# Designing a minibinder against a cupin domain

How does a small protein hold on to a surface that is partly oily and partly charged? The target, an (S)-ureidoglycine aminohydrolase cupin domain-containing protein, presents strands bearing hydrophobic side chains, bordered by loops with acidic groups and exposed backbone. A binder must cover the former while compensating the latter for any water it displaces.

Target sequence: MNNTTALTSAADADERWEPFVHEGVQVGEVHWLSQEIRDSGPVVSGLWRISAEAGAQLPYAVAGTEMFQVLEGEAVLEQVDGTSIKLVPGVIISLPDGYTATWRTSSDFKKFFVVA

Starting binder, 93 residues: SSRERYPEVFSADVAREAFGLSADDDIEFSSEITPNYTEYTYRYGDSSLQIAVFKKFVFLRYKRGRITYISIAPASESPEDVKRRLLRDIPRQ

In silico complex, binder last:
């Protein structure tokens, strides 16, 4: 049986982080991990990080289910109905397909995410 | 079906543009049809543009050099909008 090499992230290895661009604007950086195609749909995972300045206010929209855990920093998801979700290190959240909100981060931020 | 429109919208010329190539450059095209999705792939050397169209979602992966762009969009989004976003969001050379 052939072993499949496990994927790992090295938190500060600059060459593994790539610009993440939305609407022509860089909104942080991504370190991709899993990029799989399954019968039911794609499965993608990785790390995302953003500076406080770049992440001050972003539109946030999810296609597929996104689960993530906050690794560093703090952010808020401001929802259309006026409620907010506070995101701090250790928080785990699941966002459903079609979820939208406004993302605001007040500090340099990093999360581990899976979209499926 | 949106599966049929993706090769027409993401033509070889679109892939050449995404890879920074001229109209005269030969690129490779392949496709795979399964019961659950249809996949279209353009390749030139180490560059690739892969589009997998599922019932509910479209997965798009662009690679060129050290750059990887990944997009997952609802299948209801028009292929033209998916293309426009790709070309806007990948790095220019």
């Amino acid at each position: 049986m052939n072993n499949t090499t496990a994927l790992t992230s090295a938190a500060d290895a600059d060459e593994r982080w790539e610009p993440f661009v939305h609407e022509g604007v860089q909104v942080g950086e991504v370190h991709w991990l899993s990029q799989e195609i399954r019968d039911s749909g794609p499965v993608v995972s990785g790390l995302w990080r953003i500076s406080a300045e770049a992440g001050a206010q972003l539109p946030y929209a999810v296609a597929g289910t996104e689960m993530f855990q906050v690794l560093e920093g703090e952010a808020v998801l401001e929802q259309v109905d006026g409620t907010s979700i506070k995101l701090v290190p250790g928080v785990i959240i699941s966002l459903p397909d079609g979820y939208t909100a406004t993302w605001r981060t007040s500090s340099d931020f990093k999360k581990f995410f899976v979209v499926a | 079906s949106s599966r049929e429109r993706y090769p027409e919208v993401f033509s070889a010329d679109v892939a050449r543009e995404a890879f920074g190539l001229s109209a005269d450059d030969d690129i490779e095209f392949s496709s795979e049809i399964t019961p659950n999705y249809t996949e279209y792939t353009y390749r030139y050397g180490d560059s690739s543009l892969q589009i997998a169209v599922f019932k509910k979602f479209v997965f798009l992966r662009y690679k060129r050099g050290r750059i990887t762009y990944i997009s997952i969009a609802p299948a209801s989004e028009s292929p033209e909008d998916v293309k426009r976003r790709l070309l806007r969001d990948i790095p220019r050379q």

All structures and binding outcomes here come from computation, not experiment. Each variant makes one or more swaps in the current lead, the best binder so far, and is compared with it.

## E39W + F54V

Binder Glu39 grazes target Ile37, while the binder's loop residue Phe54 rests on target Ile37, Gly41 and Pro42. Which way, if any, does predicted binding move?

Result: Sharply downward. No reliable complex emerges. Valine probably covers too little of the patch, though the bulky tryptophan could also interfere.

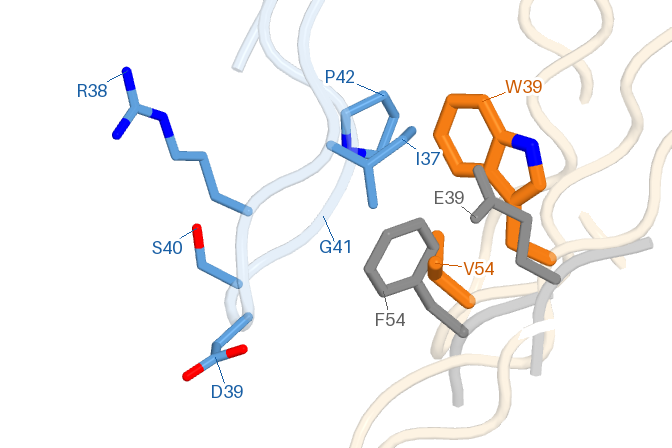
F54V and E39W near target Ile37 through Pro42, with old side chains gray, new ones orange and target residues blue. In every panel, a dashed line is a polar contact in that particular model; the text counts only contacts that most of the models share.

## F54R + T68S

Binder Phe54 covers the target's Ile37 patch. Binder Thr68, on a strand, lies against target Trp32 and makes backbone hydrogen bonds with it and Glu18. Is this variant worth synthesizing for tighter binding?

Result: No, it is predicted to bind far worse. Its placement is uncertain. Arginine puts charge on a nonpolar patch and serine lacks threonine's methyl group; either could matter.

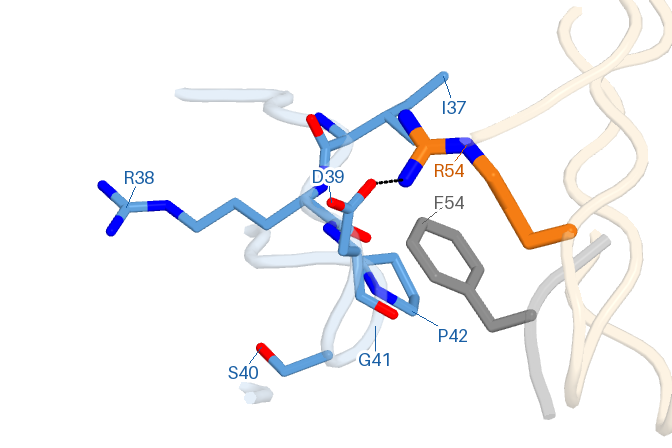
F54R beside target Ile37, Gly41 and Pro42.

## Y37K + E39R + F59H

The binder's strand residues Tyr37 and Phe59 press on target Ile37, which binder Glu39 only brushes. Phe59 also reaches target Pro42 and Val44. True or false: these swaps weaken predicted binding.

Result: True, and greatly. No dependable pose is found. The more polar replacements plausibly strip hydrophobic cover from target Ile37.

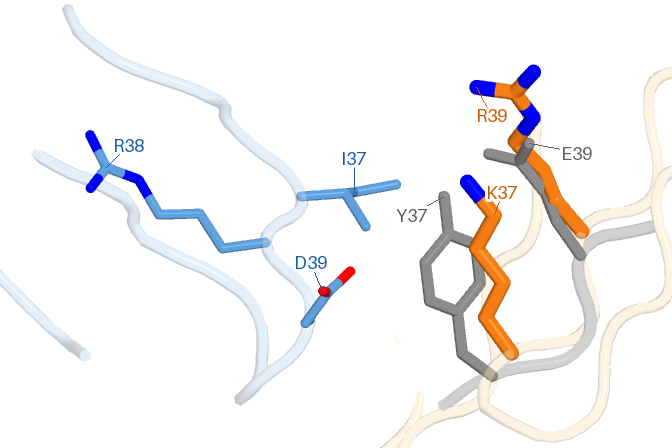
Y37K and E39R, overlaid on the current lead's pose, near target Ile37, Arg38 and Asp39.

## F59I + R66Y + R88M

Binder Phe59 covers target Ile37, Pro42 and Val44. The binder's loop residue Arg66 hydrogen-bonds to target Glu15's backbone, and its helical Arg88 lies along target Glu23 and Gly24, forming a salt bridge with the glutamate. Does predicted binding improve?

Result: No, it is much worse. The complex cannot be placed confidently. Isoleucine may fit poorly where a flat ring sat, but the other swaps cloud the cause.

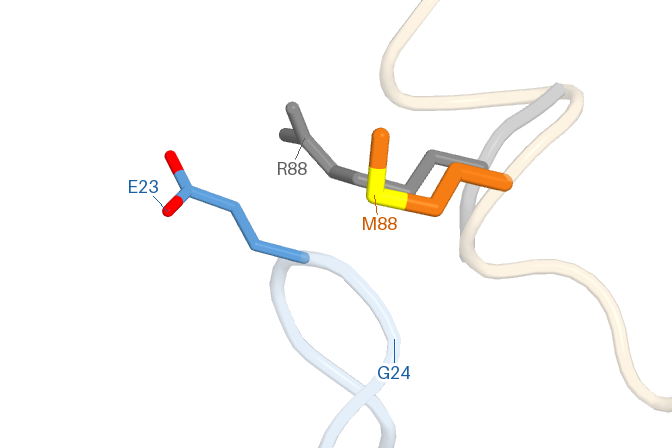
R88M beside target Glu23 and Gly24.

## Y37P + F57E + R88A

Binder Tyr37 contacts target Ile37, the binder's strand residue Phe57 rests on target Gly64 and Asp97, and binder Arg88 pairs with target Glu23. Is the variant stronger or weaker than the current lead?

Result: Far weaker, by prediction. It has no trustworthy pose. Proline can disrupt a strand, glutamate may repel target Asp97, and alanine offers little packing.

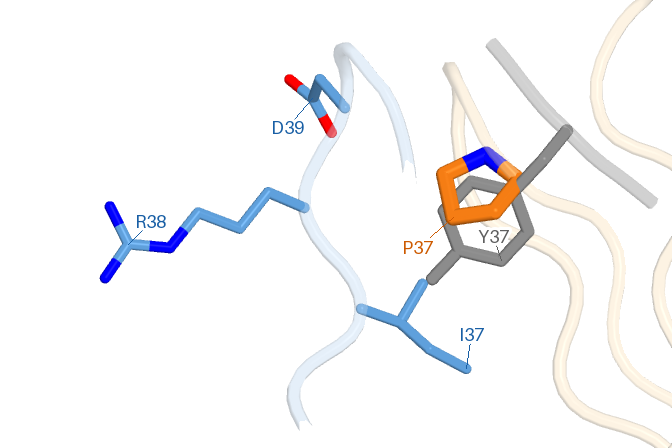
Y37P, overlaid on the current lead's pose, near target Ile37, Arg38 and Asp39.

## F57Y + I70Q

Binder Phe57 meets target Gly64 and Asp97. Binder Ile70 projects from a strand onto target Trp32, Gln35 and Val44. Is this pair neutral for binding?

Result: No, it is predicted to be very detrimental. The docking becomes uncertain. Tyrosine keeps the ring, so the likelier problem is glutamine's polar amide in a largely hydrophobic spot.

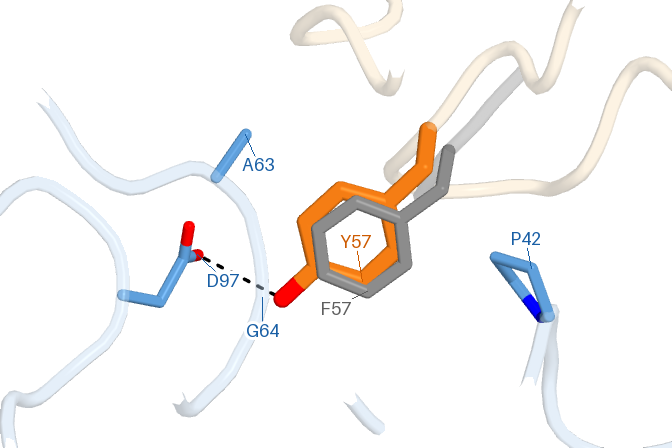
F57Y among target Pro42, Ala63, Gly64 and Asp97.

## R61L + I67S + R88A

From one strand, binder Arg61 hydrogen-bonds to target Gln35; from the next, binder Ile67 skims target Glu18 and Pro19. Binder Arg88 pairs with target Glu23. In what direction does predicted binding shift?

Result: Steeply downward. No convincing complex forms. Leucine cannot supply arginine's hydrogen bond, though the two shortened side chains may contribute as well.

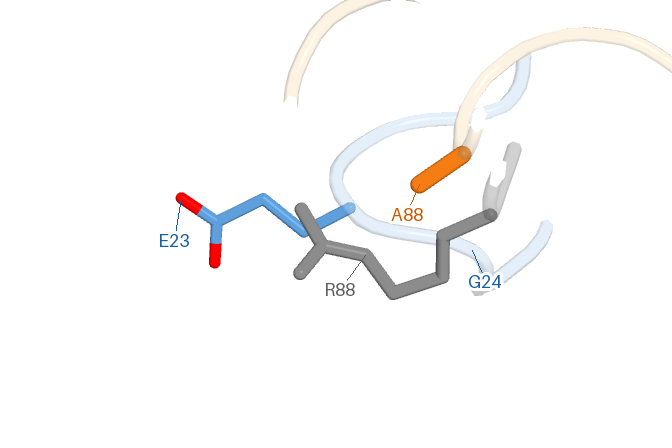
R88A beside target Glu23 and Gly24.

## F57E + I70A

Binder Phe57 lies on target Gly64 and Asp97, and binder Ile70 on target Trp32, Gln35 and Val44. Would this variant be worth making?

Result: No, it is expected to bind far worse. Its orientation is unresolved. Alanine probably leaves a cavity, while glutamate brings like charges together.

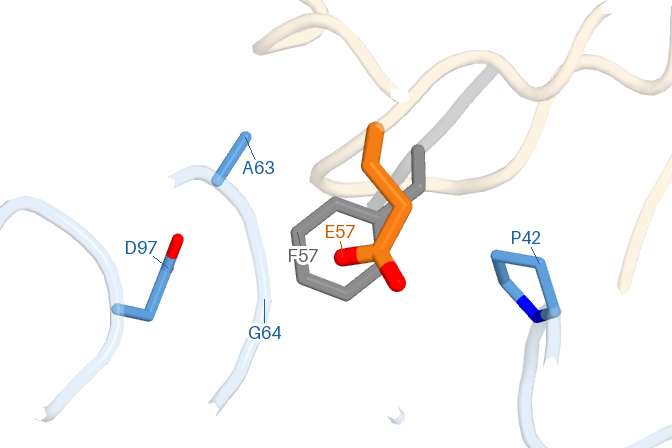
F57E among target Pro42, Ala63, Gly64 and Asp97.

## N36T + F57N + T68H

The binder's loop residue Asn36 touches and hydrogen-bonds to target Asp39. Binder Phe57 covers target Gly64 and Asp97, and binder Thr68 bonds through backbone to target Glu18 and Trp32. True or false: predicted binding weakens.

Result: True, it drops. Binder Thr36 bonds to target Asp39's backbone, but Asn57 scarcely reaches the target. Binder His68 leans on target Glu18 and bonds to Gln35, giving up the earlier backbone bonds. The gains apparently cannot offset the losses.

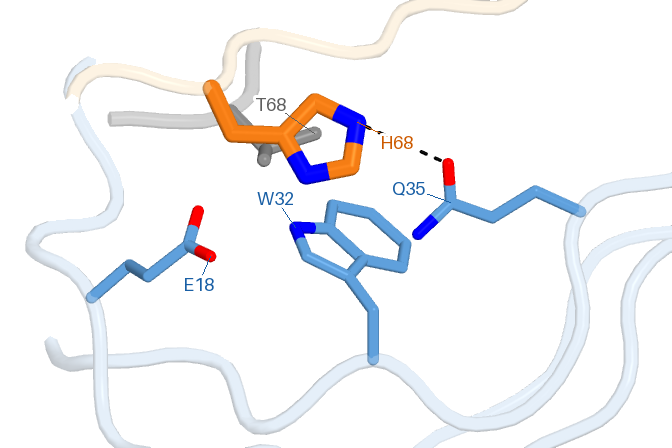
T68H near target Glu18, Trp32 and Gln35.

## R61T + R66K + R88K

These binder arginines engage target Gln35, Glu15 and Glu23, respectively. Does replacing them strengthen predicted binding?

Result: No, it weakens. Binder Thr61 and Lys66 lose their predecessors' hydrogen bonds, a plausible cause. Binder Lys88 still lies along target Glu23 and Gly24, trading the salt bridge for a bond to the glutamate's backbone, and binder Arg85 now touches that glutamate.

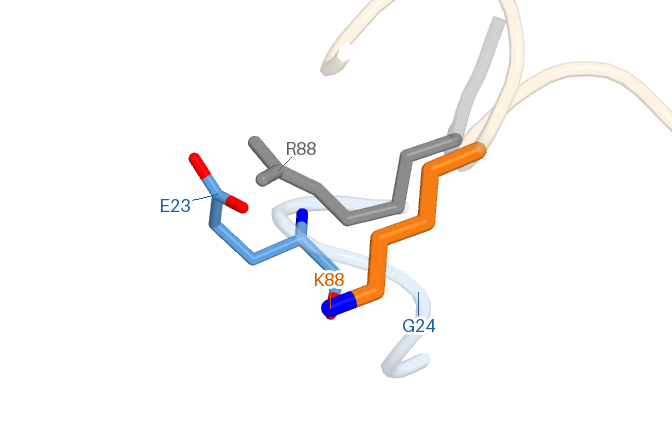
R88K beside target Glu23 and Gly24.

## Q50V + T68K + I72W

All three sit on binder strands. Gln50 brushes target Ile37, Thr68 adjoins target Glu18 and Trp32, and Ile72 nestles among target Pro42, Val44 and Val115. Stronger or weaker than the current lead?

Result: Much weaker in the prediction. No pose is credible. Tryptophan may overfill the space isoleucine occupied, and lysine may disturb the close backbone approach.

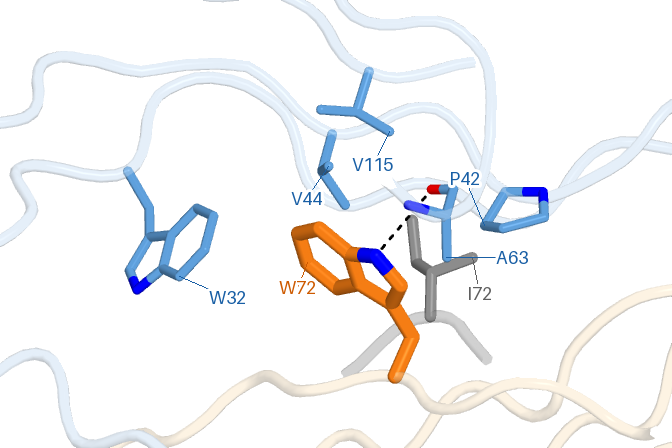
I72W near target Pro42, Val44 and Val115.

## F59W + I70N + D89R

Binder Phe59 and Ile70 cover the surface around target Val44. The binder's helical Asp89 touches target Val21 and His22 and hydrogen-bonds to the backbone of Glu23 and Gly24. Is the change neutral?

Result: No, predicted binding suffers badly. The binder finds no definite position. Added bulk, buried polarity and reversed charge are all possible causes.

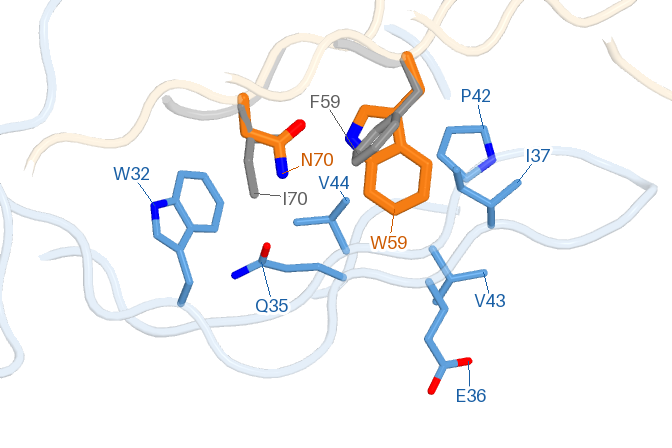
F59W and I70N, overlaid on the current lead's pose, near target Trp32, Ile37 and Val44.

## N36R + R88A

Binder Asn36 hydrogen-bonds to target Asp39, and binder Arg88 lies along target Glu23 and Gly24. Where does predicted binding go?

Result: Far downward. The pose is unreliable, even though arginine might be expected to suit target Asp39. Every variant containing R88A has fared poorly, suggesting lost packing, but that swap never appears alone.

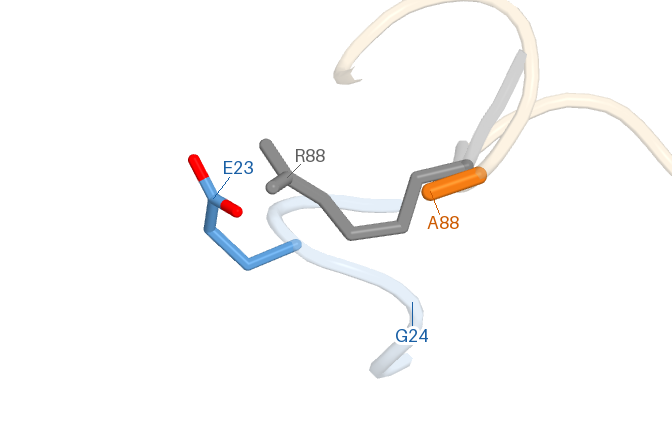
R88A next to target Glu23 and Gly24.

## P74R

Binder Pro74, on the strand that carries Ile70 and Ile72, makes only glancing contact with target Ala63. Is this variant worth synthesizing?

Result: Yes, it is predicted to bind better and becomes the current lead. Binder Arg74 forms a salt bridge with target Asp97 and a hydrogen bond to Val62's backbone, while binder Phe57 gains contact with target Ala63. The long, positive side chain apparently reaches partners that proline cannot, at little cost in packing.

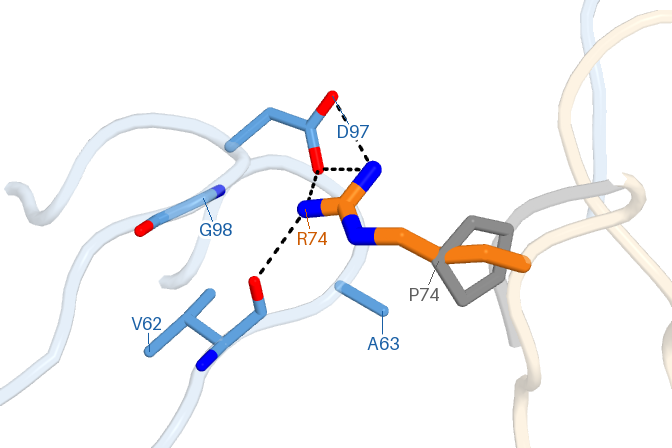
P74R near target Val62, Ala63 and Asp97.

## F54W + F57Y

Binder Phe54 covers target Ile37, Gly41 and Pro42; binder Phe57 now covers target Ala63, Gly64 and Asp97. True or false: this pair weakens predicted binding.

Result: False, predicted binding strengthens, and both swaps join the current lead. Binder Trp54 keeps its packing and hydrogen-bonds to the backbone of target Arg38 and Asp39. Binder Tyr57 reaches target Pro42 and bonds to Asp97, while binder Phe59 gains contact with target Gln35.

Both rings seem to add a hydrogen-bond donor without sacrificing flat surface, though their contributions cannot be separated. This also points to I70Q as the trouble in the earlier F57Y pairing.

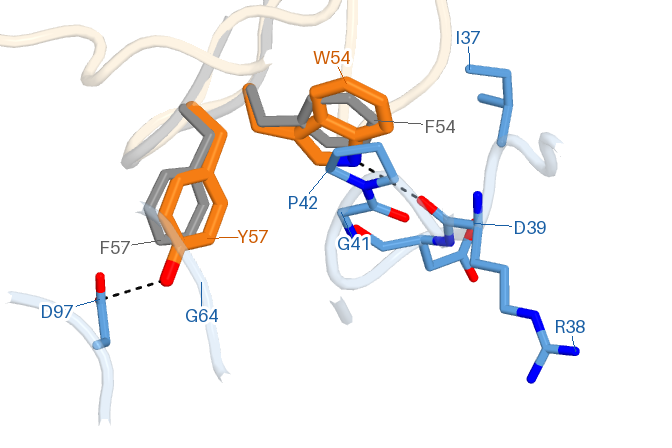
F54W and F57Y near target Ile37, Arg38, Asp39, Pro42 and Asp97.

## D89N

Binder Asp89 touches target Val21 and His22 and bonds to the backbone of Glu23 and Gly24. Does the corresponding amide improve predicted binding?

Result: No, it is far worse. Binder Asn89 bonds instead to the backbone of target His22 and Glu23 and loses Val21. Elsewhere, binder Thr68 gains a bond to target Glu18, but binder Phe59 slips from target Gln35 and Ile70 from target Val44. A charged carboxylate probably grips the loop's backbone NH groups better than a similarly sized neutral amide.

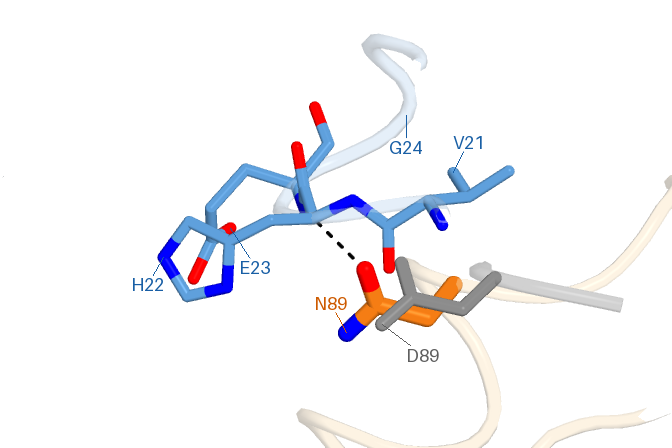
D89N beside target Val21, His22, Glu23 and Gly24.

## I67T + L86F + R88L

Binder Ile67 grazes target Glu18, the binder's helical Leu86 has no lasting target contact, and binder Arg88 packs along target Glu23 and Gly24 with its salt bridge. Stronger or weaker than the current lead?

Result: Stronger, by prediction, so all three swaps carry forward. Binder Thr67 and Phe86 add no contacts. Binder Leu88 keeps the packing without the salt bridge, while binder Arg84 and Arg85 pair with target Glu23 in this design. Charge at position 88 thus seems dispensable, but the contacts do not clearly explain the gain.

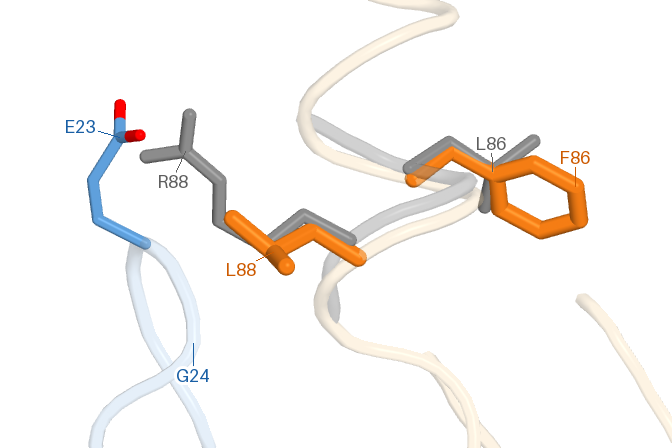
R88L and L86F, with target Glu23 and Gly24.

## Q50Y + Y57E + R61P

Binder Gln50 brushes target Ile37. Binder Tyr57 covers target Pro42, Ala63 and Gly64 and bonds to Asp97, and binder Arg61 bonds to target Gln35. Are these swaps neutral?

Result: No, they are predicted to be severely harmful. No firm pose remains. Glutamate again faces the target's aspartate, and proline may distort the strand.

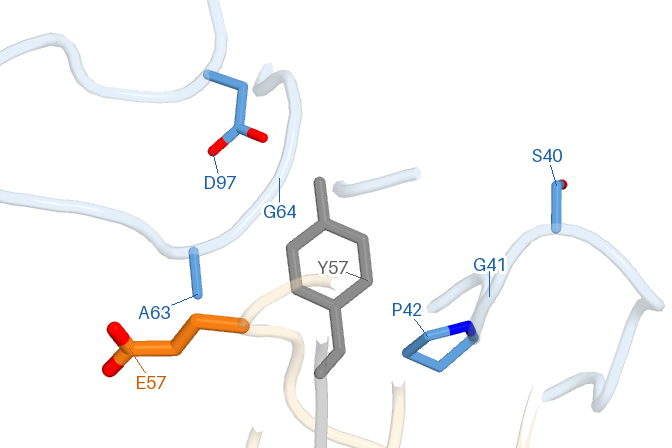
Y57E, overlaid on the current lead's pose, near target Pro42, Gly64 and Asp97.

## What this target wants from a binder

The best design carries F54W + F57Y + I67T + P74R + L86F + R88L. It is predicted to bind far better than the start, with a confidently modelled interface.

Final binder: SSRERYPEVFSADVAREAFGLSADDDIEFSSEITPNYTEYTYRYGDSSLQIAVWKKYVFLRYKRGRTTYISIARASESPEDVKRRFLLDIPRQ

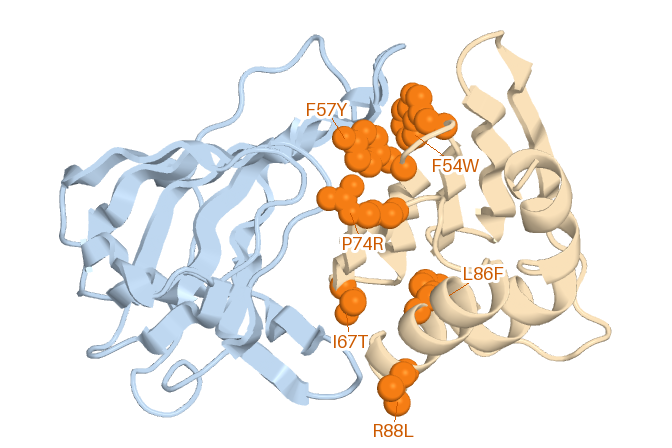
The final complex, with the target pale blue, the binder pale orange and side chains changed from the start as orange spheres.

The predictions favor a closely fitted hydrophobic center, with binder Tyr37, Trp54, Phe59, Ile70 and Ile72 covering target Trp32, Ile37, Pro42, Val44 and Val115. Binder positions 54 and 57 suit aromatic rings that can donate hydrogen bonds.

Around that center, they favor specific polar partners: binder Arg74 and Tyr57 for target Asp97, Arg61 for target Gln35, Arg66 for target Glu15, and Asn36 for target Asp39. Binder Thr68 supplies close backbone pairing. At the target's Glu23 loop, the binder's Asp89 carboxylate is worth preserving, while position 88 can pack without a charge.

They disfavor small or polar replacements in the center, extra bulk at binder positions 59 and 72, acid at 57, and new prolines in the strands. Only P74R and D89N are tested alone, so the other preferences remain inferences from combined swaps.